Engineer: The surface this antibody Fv covers is a lysine- and arginine-rich patch of helices, strands and loops on a BRCT domain-containing protein from Micrococcales.

The target sequence is MTKTIEAPREVQPAAQKSAVLQAGAKIVLTEDTSTPRARIEGALRATDYTPHPAVTKKVGLVVAADPDSASGKARKARDYGIPVVGEDYLWSAVLAG

The starting binder is VH: EVQLVESGGGLVQPGGSLRLSCVASGFTFSDYDMNWVRQAPGKGLEWLSYINDDGSDTYYADSVKGRFTISRDNAKNSMYLQMNSLRAEDTAVYYCVRLGDDDDDDDLDDSFDSWGQGTLVTVSS VL: DIVMTQSPLSLPVTPGEPASISCRSSQSLGTGSSYDLDWYLQKPGQSPQLLIYLASKLYSGVPDRFSGSGSGTDFTLKISRVEAEDVGVYYCMQSRGSYTFGQGTRLEIK

In silico complex, binder last:
Amino acid sequence: MTKTIEAPREVQPAAQKSAVLQAGAKIVLTEDTSTPRARIEGALRATDYTPHPAVTKKVGLVVAADPDSASGKARKARDYGIPVVGEDYLWSAVLAG
Amino acid sequence: EVQLVESGGGLVQPGGSLRLSCVASGFTFSDYDMNWVRQAPGKGLEWLSYINDDGSDTYYADSVKGRFTISRDNAKNSMYLQMNSLRAEDTAVYYCVRLGDDDDDDDLDDSFDSWGQGTLVTVSS
Amino acid sequence: DIVMTQSPLSLPVTPGEPASISCRSSQSLGTGSSYDLDWYLQKPGQSPQLLIYLASKLYSGVPDRFSGSGSGTDFTLKISRVEAEDVGVYYCMQSRGSYTFGQGTRLEIK
């Protein structure tokens, strides 16, 4: 099972590309999200994704409260070319269906 | 030479608190994500907590969530573990552990590449 | 959490002979050629040390008599010729989810 992740158009710098999320893909949550972290993690696991603590080059997606954030994890994700998305995109596109 | 030196362990009663420290040397501490791992006497290894390089994000194993707090002070090359509401099952050697960095080897950035010598916490009445 | 199961839990070996340790995960640790599986050795009285990462890559300074293999959920650490300094407890660890370790395999000289 795979899903193509596309960053929102207003936040697609040249180094950030669409990514294909495979089953078991590592997903990192940065910063406090408005939804409790445990609930998001439960939903990720129910959809065959794997919550992971650290942003490494093998991470498939980073979820941030503000995907335009200059926070350390969001910055690392951009440097590595990993998509950074917000909670709304997570629920509507990544976890939908 | 990378060195991680833990301190602050000791004997404490159940329900008590301790604060562990880890002092790093031999590398640029602020470039590395850090972890705590423990080992109960005669038992295996259990990962407890993660903190990223600038201290802005933390993550906890369920066994310690709500009772333990990881923090760091990059100006002092130090990481800490505040342990509250201690229980007998928290008796263990506690290790300060460095997560590998992408500047050295892209493939190493999710491995525990350096460990301190550990500090013993004993929770007993 | 991803459960890591090692076998055997105790492994007596004769010096100079090979040893093999199995590690099994409750879910796949990757696809293709890259698996989020490390091996650590804890020698008596010492802290753990990294031996192998990504299932098969030897960490710097580790002798080439150690090797790792496997894919999906099944992984193996091999020592081609056991030496006295190899005594200790071997742990596998997964870094796909929140980090978890196997129970350990105690390698002893018999």
């Amino acid at each position: 099972m795979t899903k193509t992740i596309e960053a929102p158009r207003e936040v697609q710098p040249a180094a950030q590309k669409s990514a294909v999320l495979q089953a078991g893909a590592k997903i990192v949550l940065t910063e406090d999200t408005s939804t409790p972290r445990a609930r998001i993690e439960g939903a990720l696991r129910a959809t065959d994704y794997t919550p992971h603590p650290a942003v490494t080059k093998k991470v498939g997606l980073v979820v941030a409260a503000d995907p335009d954030s200059a926070s350390g994890k969001a910055r690392k994700a951009r440097d590595y070319g990993i998509p950074v998305v917000g909670e709304d995109y997570l629920w509507s596109a990544v976890l939908a269906g | 030479e990378v060195q991680l030196v833990e301190s602050g362990g000791g004997l404490v009663q159940p329900g008590g608190s301790l604060r562990l420290s880890c002092v790093a040397s031999g590398f640029t501490f602020s470039d590395y994500d850090m972890n705590w791992v423990r080992q109960a006497p005669g038992k295996g290894l259990e990962w407890l907590s993660y903190i990223n390089d600038d201290g802005s994000d933390t993550y906890y194993a369920d066994s310690v969530k709500g009772r333990f707090t990881i923090s760091r002070d990059n100006a002092k090359n130090s990481m800490y573990l505040q342990m509250n509401s201690l229980r007998a099952e928290d008796t263990a050697v506690y290790y300060c552990v460095r997560l590998g960095d992408d500047d050295d080897d892209d493939d190493l950035d999710d491995s525990f590449d350096s460990w301190g010598q550990g500090t013993l916490v004993t929770v007993s009445s | 959490d991803i459960v890591m199961t090692q076998s055997p839990l105790s492994l007596p070996v004769t010096p100079g002979e090979p040893a093999s340790i199995s590690c099994r995960s409750s879910q796949s640790l990757g696809t293709g050629s890259s698996y989020d599986l490390d091996w650590y050795l804890q020698k008596p009285g010492q802290s753990p040390q990294l031996l192998i990462y990504l299932a098969s890559k030897l960490y710097s300074g580790v002798p080439d008599r150690f090797s790792g293999s496997g894919s999906g959920t099944d992984f193996t650490l091999k020592i081609s010729r056991v030496e006295a300094e190899d005594v200790g407890v071997y742990y596998c660890m997964q870094s796909r989810g929140s980090y978890t370790f196997g129970q350990g395999t105690r390698l002893e000289i018999k």

Analyst: Every structure and binding change here is computed, with nothing measured in a lab. Numbering runs sequentially along each chain. Binder residues carry the label heavy or light, and all others belong to the target.

Engineer: The first candidate has heavy D102E, light L54Y and light R96D. Heavy D102 contacts K57 and Y80, light L54 grazes K58, and light R96 packs on T50 and hydrogen-bonds to G24 and H52. Which way does affinity move?

Analyst: Downward, by prediction. Heavy E102 and light Y54 behave like their predecessors, while light D96 only rests against K26. Its lost hydrogen bonds are the likeliest cost.

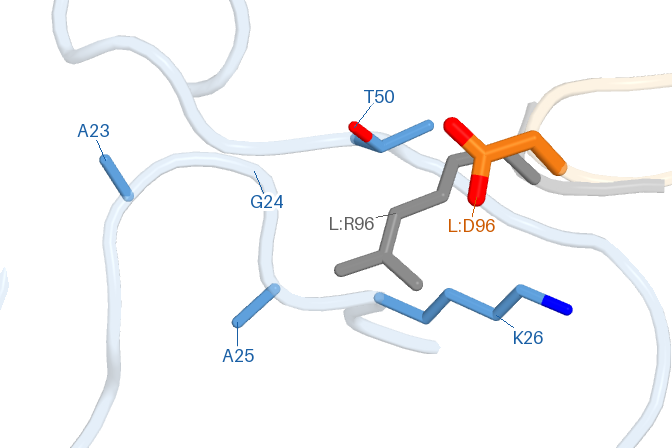
Light R96D near G24, K26 and T50, with the old side chain gray, the new one orange and target residues blue. Each close-up shows one of several predicted models, with close polar atoms joined by dashes; the text follows the consensus of the predictions, so the two can differ.

Engineer: What do heavy D102Y and light R96K, replacing that same aspartate and arginine, do to the strength of the complex?

Analyst: Nothing notable is predicted, so the start remains the current lead. Heavy Y102 keeps only packing on Y80. Light K96 lies against G24, K26 and T50 and preserves the backbone hydrogen bond to H52, suggesting that another long, basic side chain fits here.

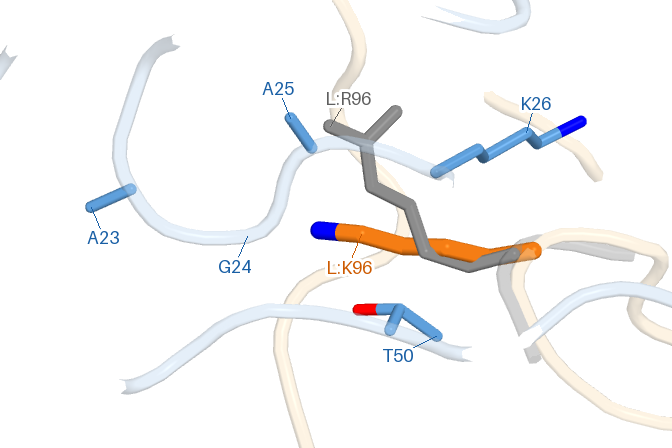
Light R96K beside G24, K26 and T50.

Engineer: Take heavy D57F, D102V and D110R. Besides heavy D102's contacts, heavy D57 pairs with R37 and touches T30, E31 and K73, while heavy D110 pairs with K26 and hydrogen-bonds to H52. Does the interaction weaken?

Analyst: Yes, severely in the prediction, and no reliable binding arrangement emerges. Removing salt-bridging acids and putting arginine near K26 plausibly explains it, though the blame cannot be divided.

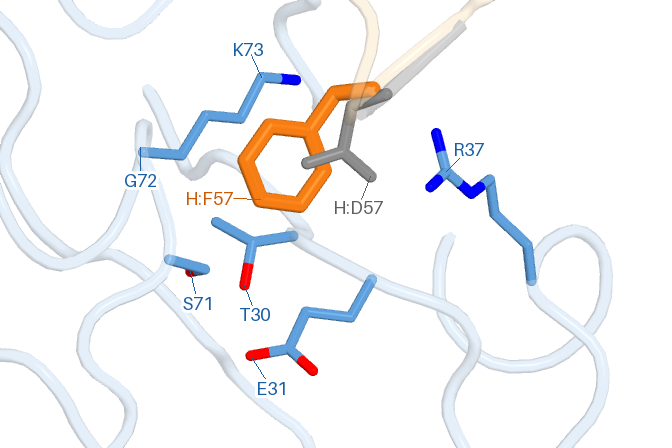
Heavy D57F, overlaid on the earlier design's pose, near T30, E31, R37 and K73.

Engineer: Predict the direction for heavy L99I, light T31E and light R96N. Heavy L99 brushes A54, light T31 has no stable contact, and light R96 reaches G24, T50 and H52.

Analyst: Affinity likely drops. Heavy I99 loses touch, light E31 grazes Q22, and light N96 only skims its neighbors. New hydrogen bonds form to K58 and H52, but heavy D102 leaves Y80. Asparagine may be too short for light position 96.

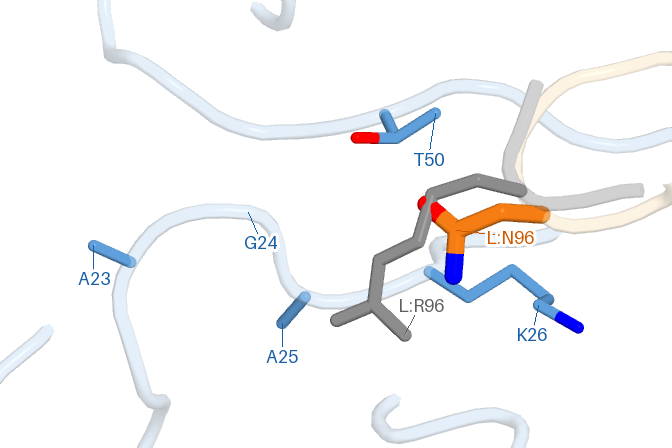
Light R96N alongside G24, K26 and T50.

Engineer: How does the complex fare with heavy Y59R, heavy D109N and light L54Y? Heavy Y59 packs on R37 and P53 and hydrogen-bonds to E41, heavy D109 contacts T56 and the K57 backbone, and light L54 grazes K58.

Analyst: It is predicted to be much weaker. Light Y54 packs on K58 and heavy R59 bonds to the L29 backbone, but the arginine sits close to R37 and K73, where repulsion is likely. Heavy N109 disengages, and heavy D57 loses its hold on T30 and the E31 backbone.

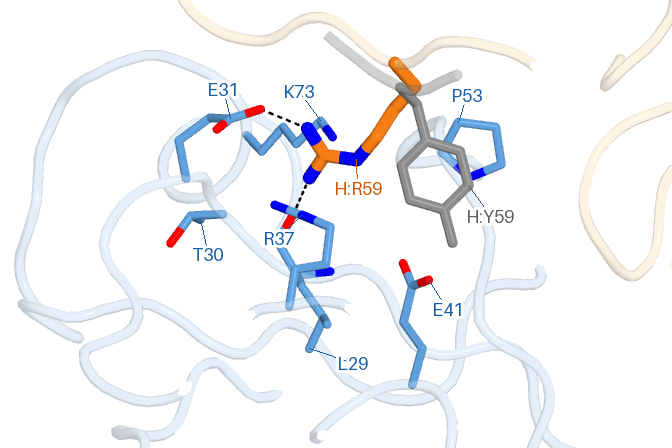
Heavy Y59R among L29, R37, E41, P53 and K73.

Engineer: Light Y99 lies against H52 and P53, and light R96 also bonds to H52. Does light R96N with light Y99S loosen binding?

Analyst: Yes, the predicted loss is large. Light S99 makes no lasting contact, light N96 hardly engages, and light G97 loses its bond to H52. Serine probably cannot replace an aromatic ring against histidine and proline.

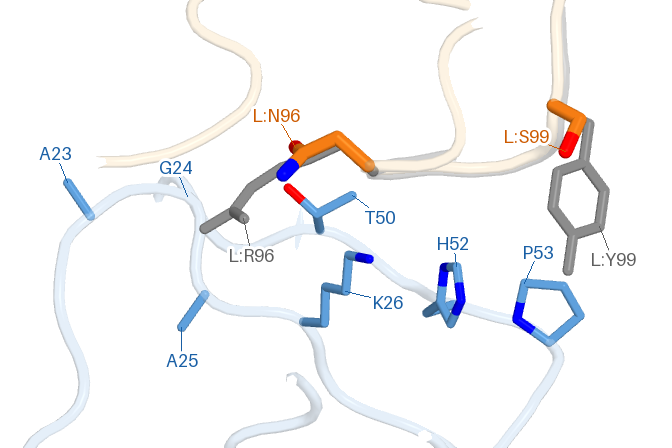
Light R96N and Y99S with G24, K26, T50, H52 and P53.

Engineer: Where does affinity go with heavy D107W and light D36Q? Heavy D107 brushes K58, and light D36 forms a salt bridge with K26.

Analyst: Sharply down, as modelled. Heavy W107 packs on K57 and K58, but light Q36 only skims K26, and heavy D106 loses its salt bridge to K57. The added packing apparently cannot replace charge pairing with these lysines.

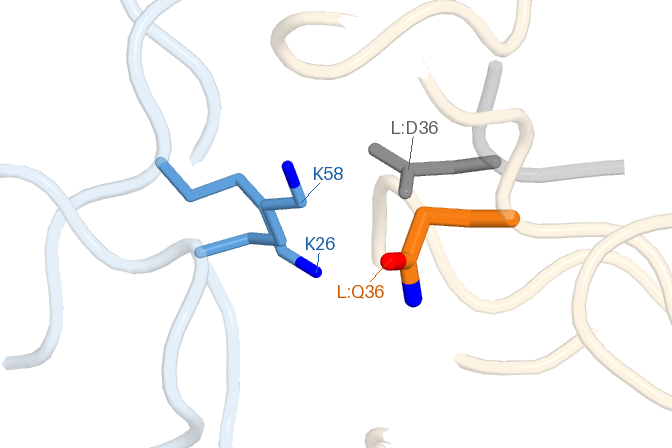
Light D36Q near K26 and K58.

Engineer: What is the effect of heavy D53E and light S34D? Heavy D53 sits loosely by R75 and K76, and light S34 by K58.

Analyst: Predicted strength is about the same, and neither is kept. Heavy E53 gains a salt bridge to R75 while heavy D106 loses its own to K57, so the two may cancel. Light D34 stays marginal.

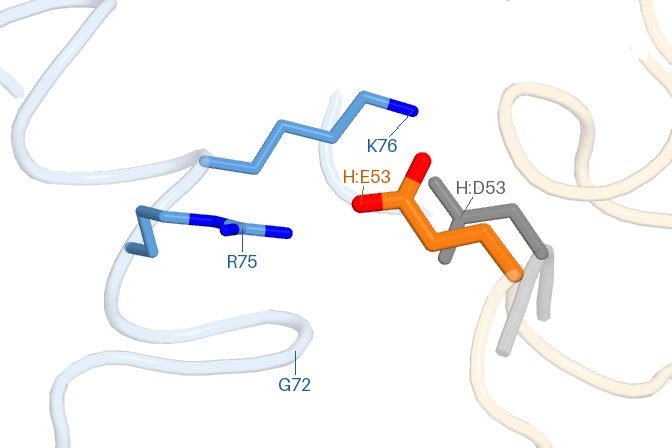
Heavy D53E beside G72, R75 and K76.

Engineer: Consider heavy D54N, light R96E and light G97R. Heavy D54 grazes G72, while light R96 and G97 both bond to H52 through their backbones. Does the interaction suffer?

Analyst: Yes, it is expected to weaken. Heavy N54 changes little, light E96 barely engages, and light R97 packs on T50. Light positions 95 to 97 all lose their bonds to H52, which probably outweighs new contacts with T30, K57 and K58.

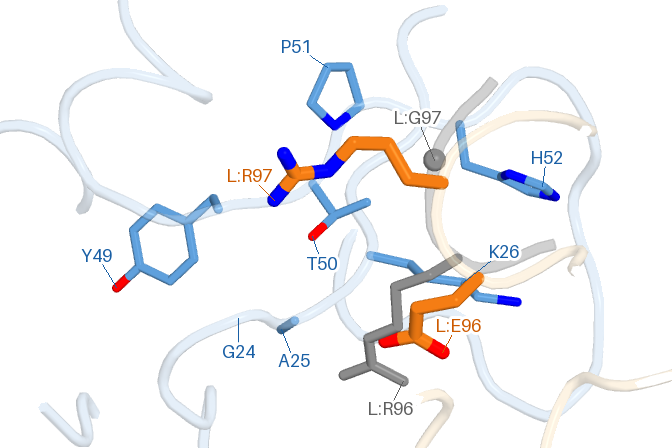
Light R96E and G97R near K26, T50, P51 and H52.

Engineer: Which direction for heavy Y50F, light D36E and light R96K? Heavy Y50 packs on P53, A54 and K73, light D36 pairs with K26, and light R96 spans G24, T50 and H52.

Analyst: Upward; affinity likely rises, and this becomes the current lead. Heavy F50 keeps P53 and A54, light K96 keeps the H52 bond, and light E36 holds K26 while also packing on K58. Heavy Y59 trades its bond to E41 for one to the L29 backbone. Glutamate's extra reach may help, but no substitution is isolated.

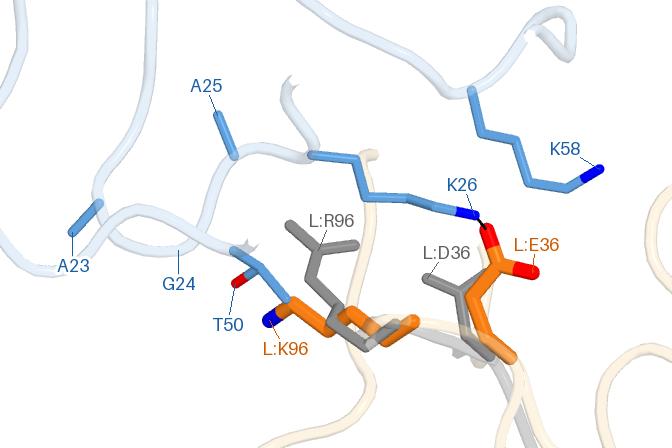
Light R96K and D36E with G24, K26, T50 and K58.

Engineer: In this lead, heavy D54 bonds to the G72 backbone, and heavy D110 engages K26, H52 and T56. What do heavy D54T and D110I do?

Analyst: They weaken the predicted complex greatly, leaving no trustworthy pose. Isoleucine can neither pair with K26 nor hydrogen-bond to H52 through its side chain. Both replacements of heavy D110 accompany a collapse, which suggests it is an anchor, although neither comes alone.

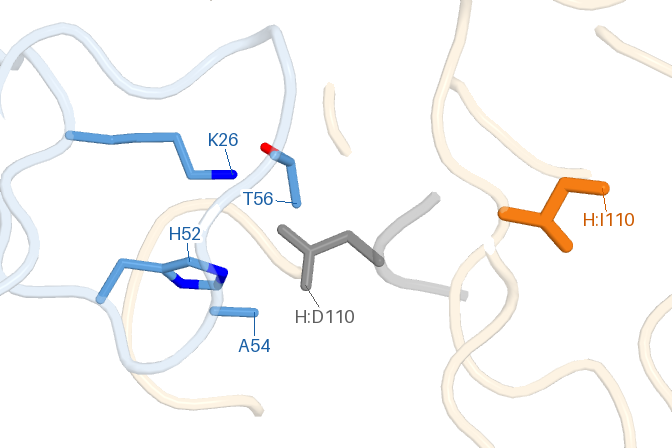
Heavy D110I, overlaid on the earlier design's pose, near K26, H52 and T56.

Engineer: Do heavy T58R and light S98G weaken the interaction? Heavy T58 hydrogen-bonds to E31 and R37, and light S98 brushes P51.

Analyst: No, it is predicted to tighten, and both join the current lead. Heavy R58 keeps the backbone bonds and forms a salt bridge with E31. Light G98 takes over light G97's bond to H52, and light Y99 packs on P53. Either the charge pair or glycine's backbone freedom could be responsible.

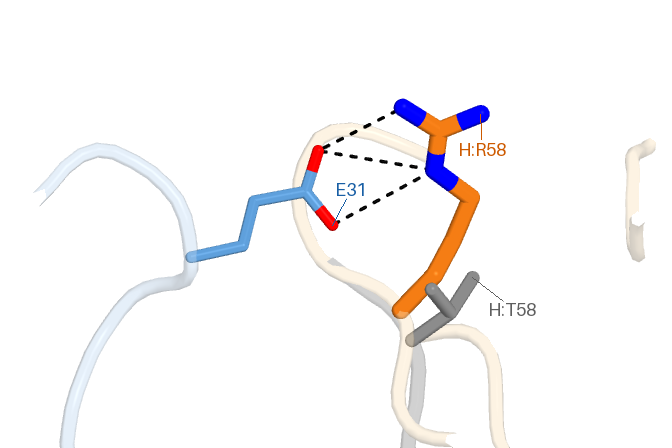
Heavy T58R next to E31.

Engineer: Predict the shift for heavy D57T and light L54I. Heavy D57 now pairs with R37 and K73, packs on T30, and bonds to the E31 backbone despite their like charges. Light L54 grazes K58.

Analyst: Affinity likely falls. Heavy T57 retains only packing on K73, and heavy D106 regaining K57 does not compensate. Light I54 stays marginal, so the missing carboxylate is the probable cause.

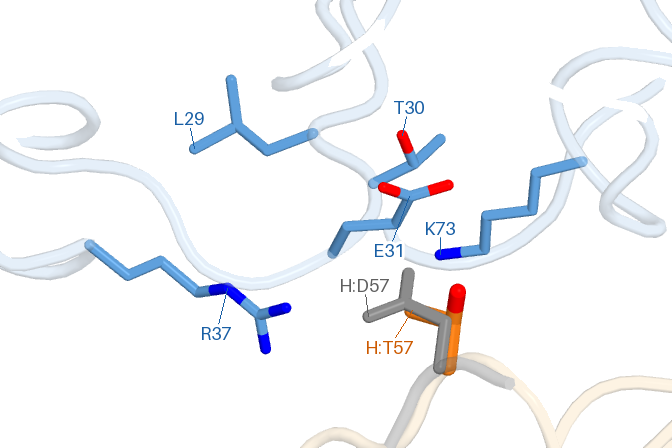
Heavy D57T among T30, E31, R37 and K73.

Engineer: What happens to the complex with heavy D33L, D57W and D109S? Heavy D33 pairs with K76, heavy D57 with R37 and K73, and heavy D109 with K58.

Analyst: It is computed to be far weaker. Heavy L33 packs on T56, heavy W57 on T30 and K73, and heavy S109 on K57. Other acids pick up R75 and K76, but heavy F50 leaves P53. Uncharged packing again seems a poor exchange for salt bridges.

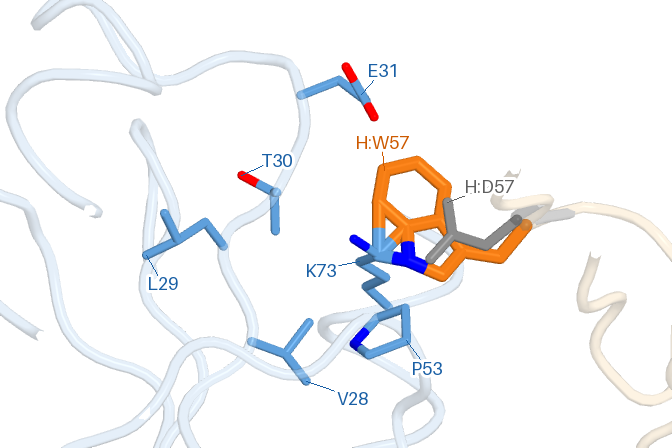
Heavy D57W, with the old binder overlaid on the new pose, near T30, E31, P53 and K73.

Engineer: Is binding weakened by heavy D53N, light E36M and light K96R? Heavy D53 now pairs with R75, light E36 pairs with K26, and light K96 contacts K26 and H52.

Analyst: Yes, the prediction is weaker. Heavy N53 only grazes G72, and light M36 keeps just K58. Light R96 bonds to G24 and T50 instead of H52. Since arginine appears tolerated there in the start, the lost acids are the stronger suspects.

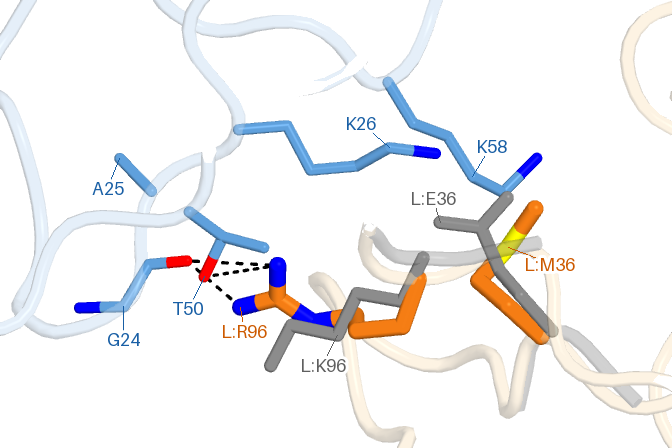
Light K96R and E36M around G24, K26, T50 and K58.

Engineer: Which design comes out best, and what does this target want?

Analyst: The best carries heavy Y50F and T58R with light D36E, R96K and S98G. It has a confidently modelled interface and is predicted to bind better than the start.

Its sequence is VH: EVQLVESGGGLVQPGGSLRLSCVASGFTFSDYDMNWVRQAPGKGLEWLSFINDDGSDRYYADSVKGRFTISRDNAKNSMYLQMNSLRAEDTAVYYCVRLGDDDDDDDLDDSFDSWGQGTLVTVSS VL: DIVMTQSPLSLPVTPGEPASISCRSSQSLGTGSSYELDWYLQKPGQSPQLLIYLASKLYSGVPDRFSGSGSGTDFTLKISRVEAEDVGVYYCMQSKGGYTFGQGTRLEIK

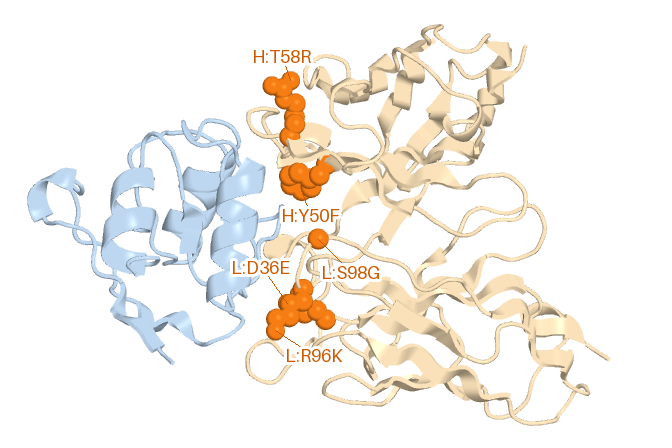
The final complex, with the target pale blue, the binder pale orange and side chains that differ from the start as orange spheres.

Analyst: Most substitutions come in groups, so individual roles are inferred. The predictions favor acids facing the target's basic residues: heavy D57 at R37 and K73, and heavy D110 and light E36 at K26, supported by heavy D33, D53 and D109 at K76, R75 and K58. They favor aromatic rings at heavy 50, heavy 59 and light 99 around P53, and a light-chain loop that offers backbone hydrogen bonds to H52, with lysine or arginine at light 96 and room for glycine at light 98. Arginine suits heavy 58, where it meets E31.

They disfavor replacing the anchoring acids with neutral or bulky hydrophobic side chains, placing arginine at heavy 59 or 110 beside the target's positive charges, and putting an acid or asparagine at light 96 or serine at light 99.